# Minibinder design against a DsrE/DsrF-like family protein

This site on a DsrE/DsrF-like family protein from Pseudomonadota is chemically mixed. Nonpolar methionines, leucine and alanines lie beside polar glutamines, with glutamates on one flank and lysines on the other, so a binder must cover greasy surface while accommodating groups that prefer water. All structures and binding effects described here are computed, and however plausible they seem, none has been measured.

Target sequence: MRKTLAAATLGLAALTNTPAMAEEVPRLVTIVTSPDAQTQLMSMVLTMQSMQQGAEAYMLLCGPAGDLALKDAPAPATAPQKPKGMSPQGLMQKIMAAGGTVEVCAIYLPNKGIEASALLDGVGSAKPPAVAARLLADETRIMSF

Starting binder, 63 residues: GRARSLRRRLYILRNFARAVRYLRKQAEEDGEPEEFIEFLQDQADETEEEIEEVEAALDALEN

In silico complex, binder last:
């Protein structure tokens, strides 16, 4: 019961519509394009918070954000940020361990000139038709950074 | 429908809670910052509360 109905409807609830006790939490697609480490970390924090609330999480890393997925990532990807000492890549790996999916955009590897073996274990290269299907799936929310 | 969606959400939450409890243990063993260990613990606690709410909603639909 929502806050406005908890007390008032207990005496009258027999005859009223009761909203669902828990709302469905959708699929979340997080698209990260920013080269900025603070922006990148916030995308990870919000994705993990959404997973905590039951969202099925998918992260797509495009352009300079694809570097977050490299075994040999740039220093800002692993540098701890305030206040909790988290880094963008560090939290991304926690998201994957907690059941989130992370992929780089299809054109990342060929334009970077590297092979998939350069990616962190568990990070795939996205296929555009599969990404489109995720974007169009029912109960999907999309955010971008 | 709604019951299937709640069961999907419940599976996600349960997996998340188990994973985060494991990650907290690993963070302690690895000597990660105390603030981050507390963050992981808070995630686990909040997820357990959410699990209880979803379980109650599913029970109300199916019983």
């Amino acid at each position: 019961m929502r806050k406005t109905l908890a007390a008032a409807t207990l005496g009258l609830a027999a005859l009223t519509n009761t909203p669902a006790m828990a709302e469905e939490v959708p699929r979340l697609v997080t698209i990260v394009t920013s080269p900025d480490a603070q922006t990148q970390l916030m995308s990870m924090v919000l994705t993990m918070q959404s997973m905590q609330q039951g969202a099925e999480a998918y992260m797509l890393l495009c352009g300079p954000a694809g570097d977050l997925a490299l075994k040999d990532a740039p220093a800002p990807a692993t540098a701890p940020q305030k206040p909790k000492g988290m880094s963008p890549q560090g939290l991304m790996q926690k998201i994957m361990a907690a059941g989130g999916t992370v992929e780089v955009c299809a054109i990342y590897l060929p334009n970077k000139g590297i092979e998939a073996s350069a990616l962190l274990d568990g990070v795939g290269s996205a296929k555009p038709p599969a990404v489109a299907a995720r974007l169009l799936a029912d109960e999907t929310r999309i955010m971008s950074f | 429908g709604r019951a299937r969606s709640l069961r999907r959400r419940l599976y996600i939450l349960r997996n998340f809670a188990r994973a985060v409890r494991y990650l907290r243990k690993q963070a302690e063993e690895d000597g990660e910052p105390e603030e981050f260990i507390e963050f992981l613990q808070d995630q686990a606690d909040e997820t357990e509360e959410e699990i209880e709410e979803v379980e109650a909603a599913l029970d109300a639909l199916e019983n």

The binder presents two helices. On the first, Phe16 meets target Met48, Met51, Gln52 and Ala98, while Arg8 forms salt bridges with target Glu24 and Glu56. On the second, Phe36 and Phe39 lie against target Met86. Each step makes substitutions in the template, the best binder so far, and is compared with it.

Step 1. The substitution p.Thr47Leu, in the second helix, is predicted to be severely damaging. Thr47 only grazes target Gln52, and with leucine the binder cannot be placed reliably on the target. There may be too little room for a larger side chain, although no new contacts are available to confirm this. Threonine stays.

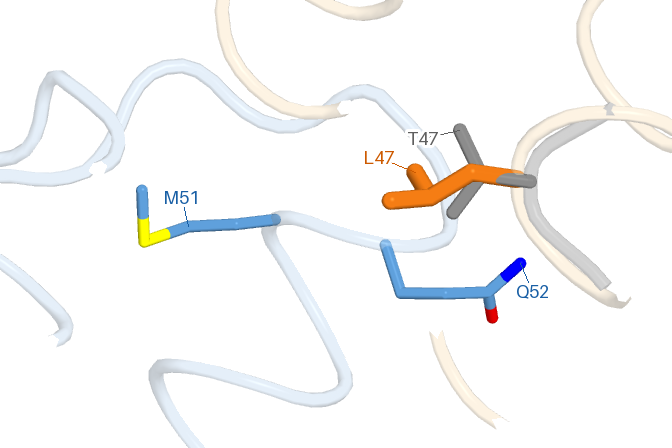
Binder p.Thr47Leu overlaid on the template's pose, with the old side chain gray, the new one orange, and target Met51 and Gln52 blue. Dashes in these pictures mark polar contacts in a single prediction; the text goes by what most predictions agree on, which may be fewer bonds.

Step 2. Near the start of the second helix, p.Glu35Asp is predicted to be tolerated, with little net effect. Both acids rest against target Lys84, suggesting that the shorter one reaches far enough. Elsewhere, binder Phe36 gains contact with target Leu91, and binder Arg8 loses its salt bridge to target Glu24. The template is unchanged.

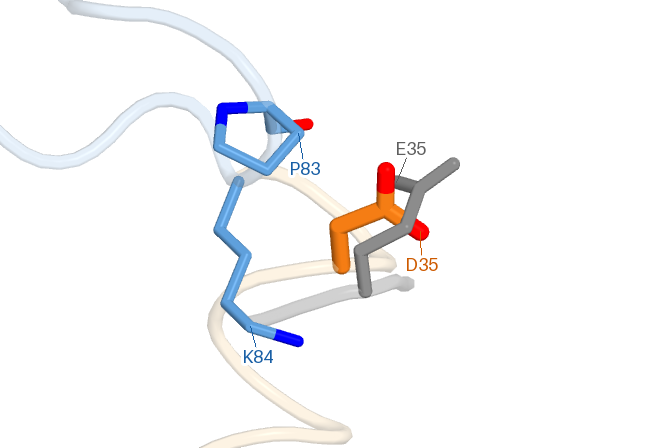
Binder p.Glu35Asp beside target Pro83 and Lys84.

Step 3. In the second helix, p.Gln43Ile is predicted to be advantageous. Both side chains lie against target Gln52, and binder Ile12 gains contact with target Val25. Glutamine has a nonpolar stem beneath its amide, and isoleucine may cover that part of Gln52 better than a flexible, polar partner does. Ile43 enters the template.

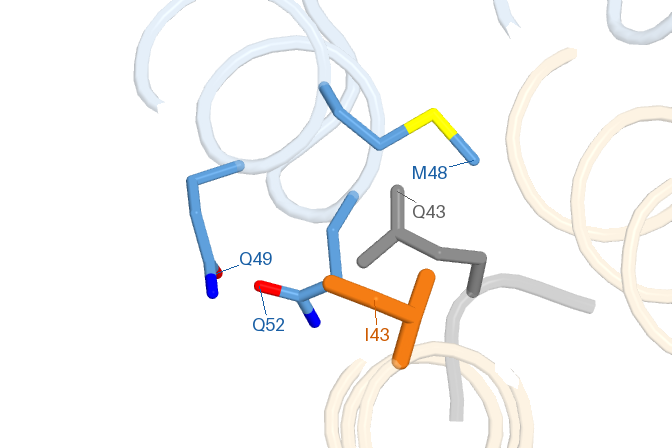
Binder p.Gln43Ile with target Met48, Gln49 and Gln52.

Step 4. One helical turn earlier, p.Phe39Ser is predicted to be highly damaging. The ring sits against target Met48, Lys84 and Met86, whereas the serine variant has no dependable binding arrangement. Methionines and the hydrocarbon stem of lysine suit an aromatic partner, and a small hydroxyl side chain probably leaves them uncovered. Phe39 is kept.

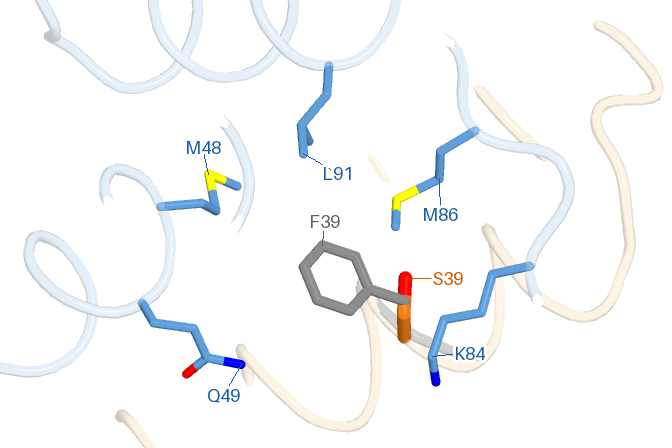
Binder p.Phe39Ser overlaid on the template's pose, among target Met48, Lys84, Met86 and Leu91.

Step 5. The first-helix substitution p.Val20Ala is predicted to be damaging. Valine brushes target Met48, while alanine makes no lasting contact. Even this marginal touch may help enclose the methionine, or valine may support neighbouring binder side chains. The template retains Val20.

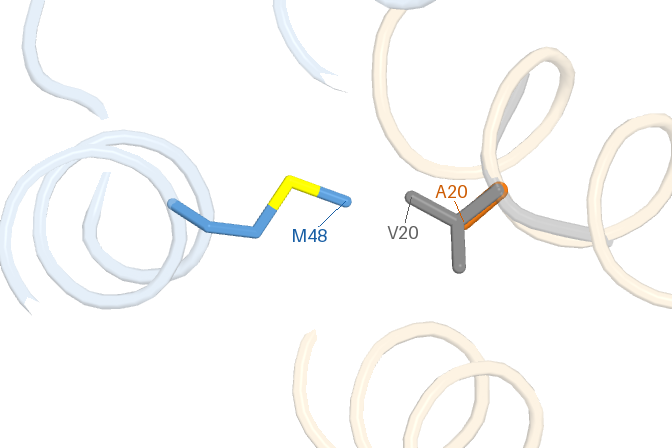
Binder p.Val20Ala near target Met48.

Step 6. Together, p.Arg9Gln and p.Phe16Tyr in the first helix and p.Glu46His in the second are predicted to be severely damaging. In the template, Arg9 hydrogen-bonds to the backbone of target Gln53, Phe16 nestles among target Met48, Met51, Gln52 and Ala98, and Glu46 meets target Gln52 through packing and a backbone hydrogen bond. The variant's placement is uncertain. Burying a tyrosine hydroxyl or losing arginine's reach could be costly, but the effects cannot be separated. None is adopted.

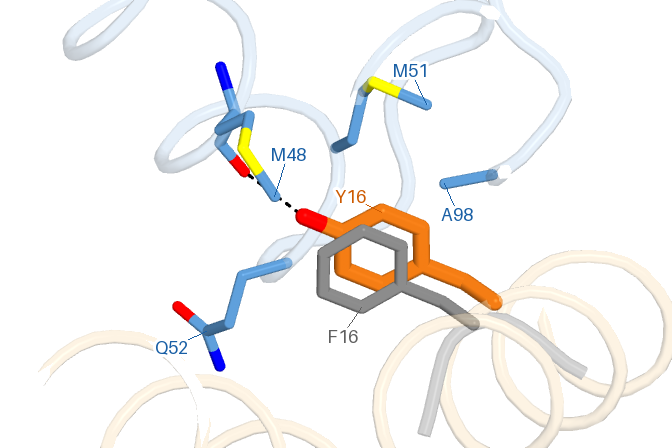
Binder p.Phe16Tyr with target Met48, Met51, Gln52 and Ala98.

Step 7. Back in the second helix, p.Ile43Thr is predicted to be damaging. Threonine still touches target Gln52 and branches near the backbone as isoleucine does, but it is smaller and polar. Since glutamine also fares worse than isoleucine, nonpolar surface seems to matter here. Ile43 remains.

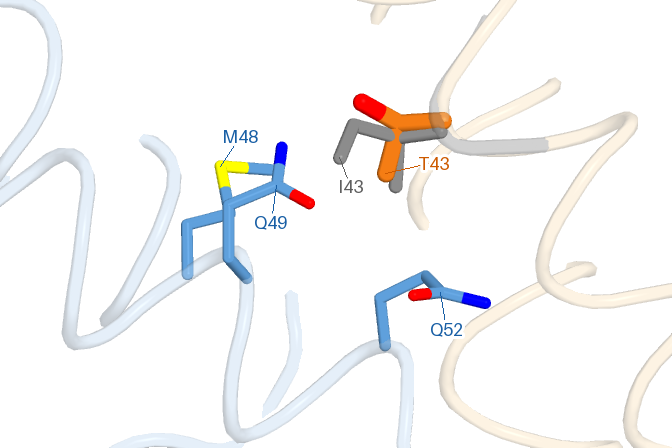
Binder p.Ile43Thr facing target Met48, Gln49 and Gln52.

Step 8. Combining p.Gly1Pro at the amino terminus with p.Phe36Met and p.Ile43Tyr in the second helix is predicted to be strongly damaging. Neither residue at position 1 engages the target steadily. Phe36 touches target Met86, Leu91 and Lys94 and shares a backbone-to-backbone hydrogen bond with Lys84; methionine keeps only the Lys94 contact. Binder Tyr43 reaches beyond target Gln52 to Met48 and Gln49, while binder Phe39 trades Met48 for Leu91. Tyrosine may crowd Phe39, though no single substitution can be blamed. The template stands.

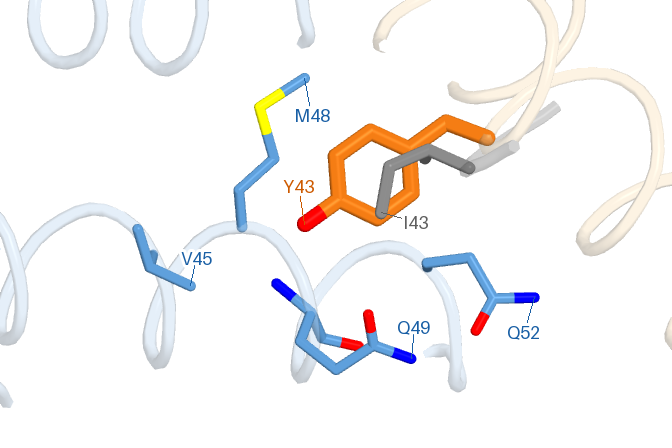
Binder p.Ile43Tyr with target Val45, Met48, Gln49 and Gln52.

Step 9. Early in the first helix, p.Ser5Ala is predicted to be tolerated, leaving the design about level. Serine skims target Glu24 and Val25, and alanine skims these and Glu23. The hydroxyl appears to add little at this edge. The template keeps Ser5.

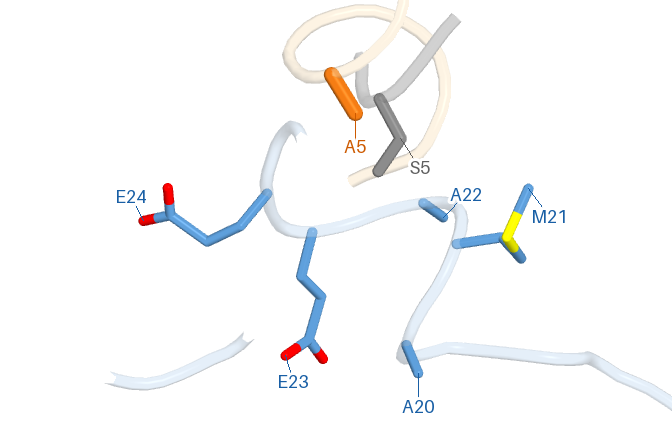
Binder p.Ser5Ala beside the target stretch from Ala20 to Glu24.

Step 10. The set of p.Leu6Arg in the first helix and p.Glu35Gly and p.Thr47Ala in the second is predicted to be strongly advantageous. Arg6 reaches target Ala22, where leucine has no steady partner. Gly35 gives up most of glutamate's contact with target Lys84, and Ala47 grazes target Gln52 as threonine does. Other binder residues gain packing: Phe36 against target Gly90, Phe39 against Leu91, and Leu40 against Lys94. Smaller side chains may let the second helix settle closer, but the credit belongs to the set. All three enter the template.

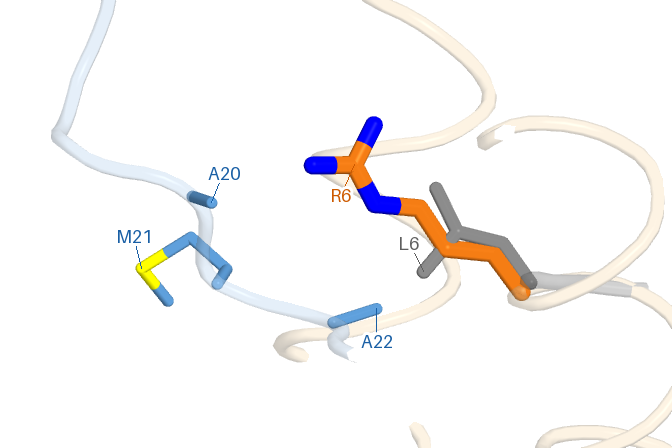
Binder p.Leu6Arg near target Ala20, Met21 and Ala22, with the old binder overlaid on the new pose.

Step 11. Made together, p.Arg9Met, p.Ala19Met and p.Phe36Tyr are predicted to be highly damaging. In the template's first helix, Arg9 bonds to the backbone of target Gln53 and Ala19 abuts target Ala98. Binder Phe36 holds its backbone bond to target Lys84 and lies against Met86, Gly90, Leu91 and Lys94. No reliable complex emerges for the variant. Methionine cannot replace arginine as a hydrogen-bond donor, and the other two substitutions add bulk, so any could contribute. All are discarded.

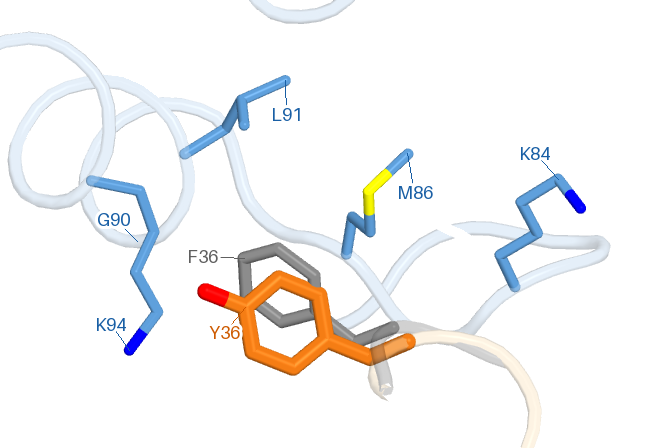
Binder p.Phe36Tyr overlaid on the template's pose, with target Lys84, Met86, Gly90, Leu91 and Lys94.

Step 12. On its own, p.Phe39Leu is predicted to be severely damaging. Leucine keeps the contacts with target Lys84 and Met86 but loses Met48 and Leu91. Along the same helix, binder Phe36, Leu40 and Ile43 lose target Gly90, Lys94 and Gln49 respectively, although binder Ser5 gains target Glu24. Taken with the serine result, this suggests that hydrophobicity is insufficient and the ring's breadth is needed to span the patch. Phe39 stays.

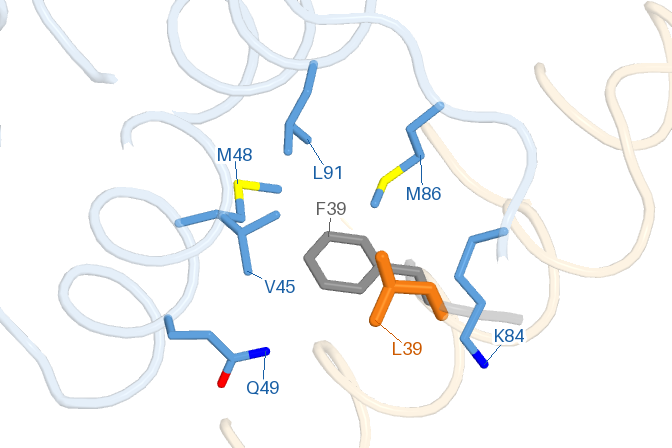
Binder p.Phe39Leu among target Met48, Lys84, Met86 and Leu91.

Step 13. In the first helix, p.Tyr11Arg is predicted to be tolerated and essentially neutral. Neither side chain has a persistent target partner, which probably explains why exchanging a ring for a positive charge matters so little. Tyr11 is retained.

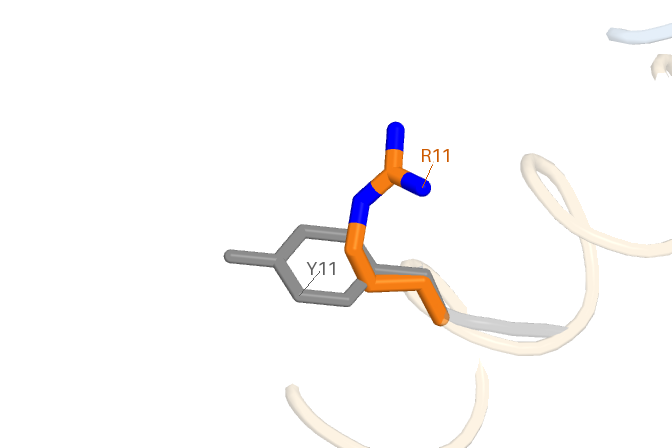
Binder p.Tyr11Arg, with the old binder overlaid on the new pose and no target residue near enough to draw.

Step 14. The second-helix substitutions p.Phe36Met, p.Phe39Met and p.Ala47Tyr are jointly predicted to be very damaging. The template's two rings share target Met86 and Leu91, with Phe39 also reaching Met48, while Ala47 lightly touches target Gln52. The variant cannot be positioned with confidence. Losing the ring at 39 and enlarging 47 both echo earlier losses, though neither is isolated here. Nothing is carried forward.

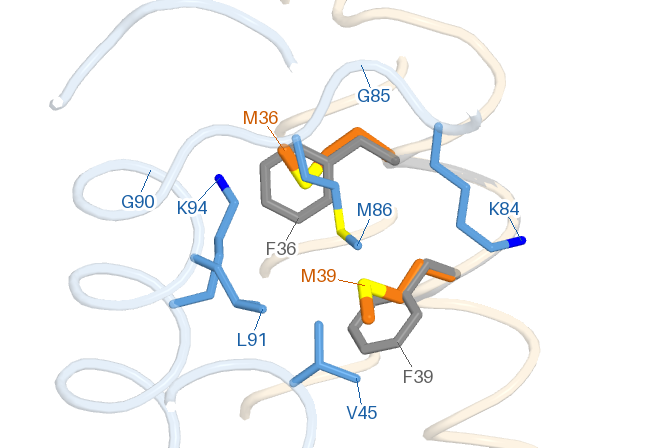
Binder p.Phe36Met and p.Phe39Met overlaid on the template's pose, near target Lys84, Met86, Leu91 and Lys94.

Step 15. A variant with p.Phe16Tyr and p.Ala19Tyr in the first helix and p.Pro33Ser in the connecting loop is predicted to be severely damaging to binding. In the template, Phe16 covers target Met48, Met51, Gln52 and Ala98, Ala19 also meets Ala98, and Pro33 rests on target Gly85. The variant yields no trustworthy arrangement. A buried hydroxyl, crowding at position 19 and a looser loop are all possible causes. The template is unaltered.

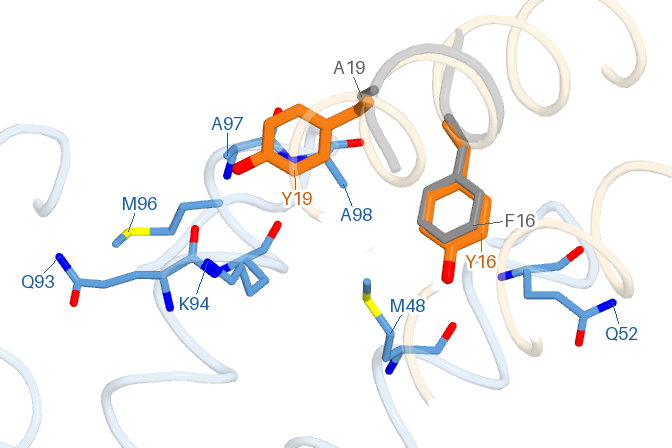
Binder p.Phe16Tyr and p.Ala19Tyr overlaid on the template's pose, near target Met48, Gln52, Lys94, Ala97 and Ala98.

Step 16. The single substitution p.Phe36Val is predicted to be tolerated, with no clear gain or loss. Valine preserves the backbone hydrogen bond to target Lys84 and the packing against Met86, but gives up Gly90, Leu91 and Lys94. The ring's wider contacts therefore seem dispensable. The two preserved interactions, both absent with methionine in step 8, may matter more. Phe36 remains in the template.

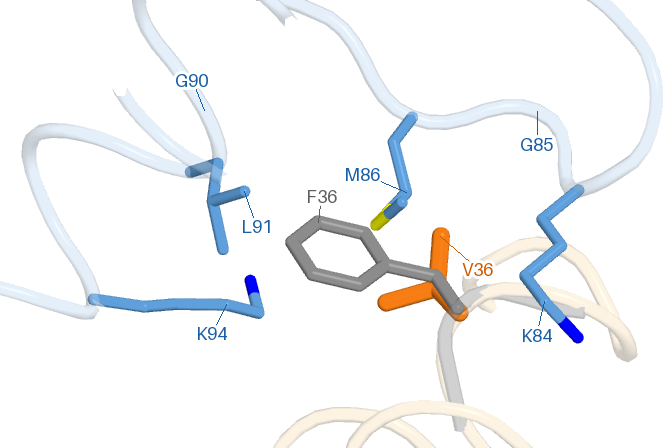
Binder p.Phe36Val with target Lys84, Met86, Gly90, Leu91 and Lys94.

Step 17. Repeated on the present template, p.Ser5Ala is predicted to be tolerated, again making little difference. Serine now hydrogen-bonds to the backbone of target Glu23, whereas alanine leans on target Glu24. A peripheral hydrogen bond competes with water and may be worth no more than that packing. Ser5 stays.

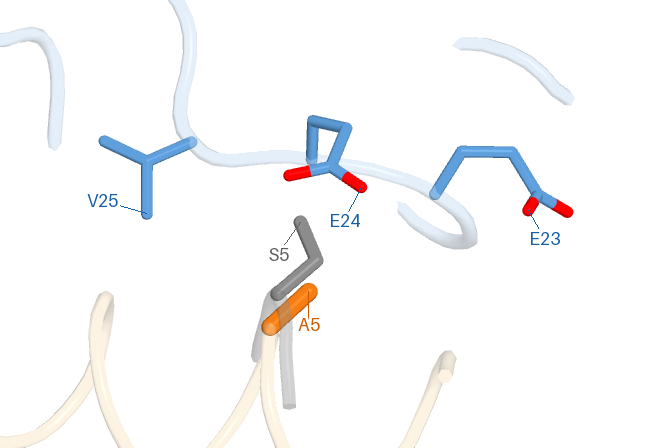
Binder p.Ser5Ala beside target Glu23, Glu24 and Val25.

Step 18. The combination of p.Arg6Leu, p.Ile12Arg and p.Gly35Glu is predicted to be damaging. Leu6 loses target Ala22 and only brushes Glu23, while binder Glu35 again rests on target Lys84. In the first helix, Arg12 keeps isoleucine's contact with target Glu56, without forming a salt bridge, and loses Val25. Binder Arg8 loses its own bridge to Glu56, and binder Phe36 and Phe39 lose target Gly90 and Leu91 respectively. Two of these substitutions undo part of step 10, so the cost cannot be assigned to Arg12 alone. None is kept.

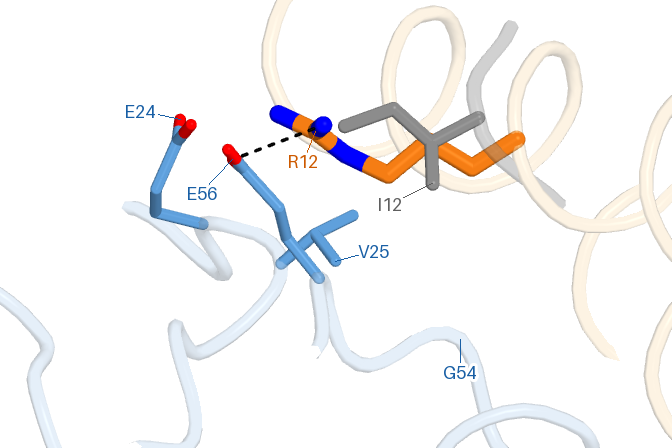
Binder p.Ile12Arg with target Glu24, Val25, Gly54 and Glu56.

The best design overall is the template from step 10, carrying p.Leu6Arg, p.Glu35Gly, p.Gln43Ile and p.Thr47Ala. It is predicted to be far better than the starting binder, and its interface is modelled with confidence.

Final sequence: GRARSRRRRLYILRNFARAVRYLRKQAEEDGEPEGFIEFLQDIADEAEEEIEEVEAALDALEN

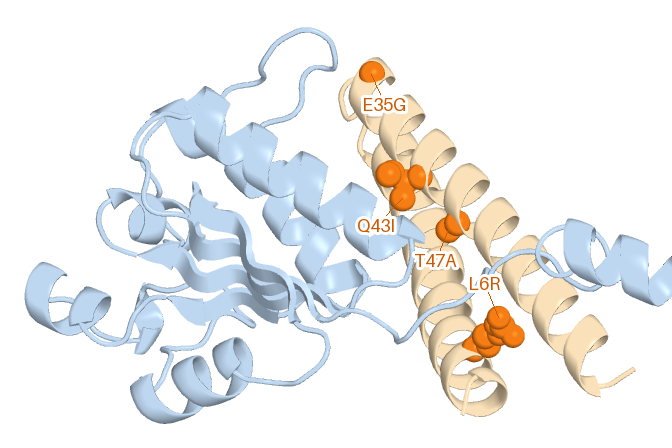
The whole final complex, with the target pale blue, the binder pale orange and side chains that differ from the start as orange spheres.

The predictions favor a binder with a nonpolar centre over target Met48, Met51, Met86 and Leu91. The clearest preference is phenylalanine at binder position 39, where even leucine falls far short. Isoleucine suits position 43 against target Gln52, and valine is preferred to alanine at 20. Phe16 and the small Ala19 complete this centre, though their replacements appear only in combinations. Position 36 accepts phenylalanine or valine, both of which touch target Met86 and keep the backbone bond to Lys84.

Around that centre, the favored design pairs binder Arg8 with target Glu56, Arg9 with the Gln53 backbone, Ile12 with Val25, Glu32 with Lys94, and Glu46 with Gln52. Small residues at 35 and 47 and arginine at 6 are favored as a group, while positions 5 and 11 are indifferent to the substitutions tried. The predictions argue against shrinking 39 or 20, placing polar residues at 43, adding bulk at 47 and, less certainly, putting tyrosine at 16 or large side chains at 19.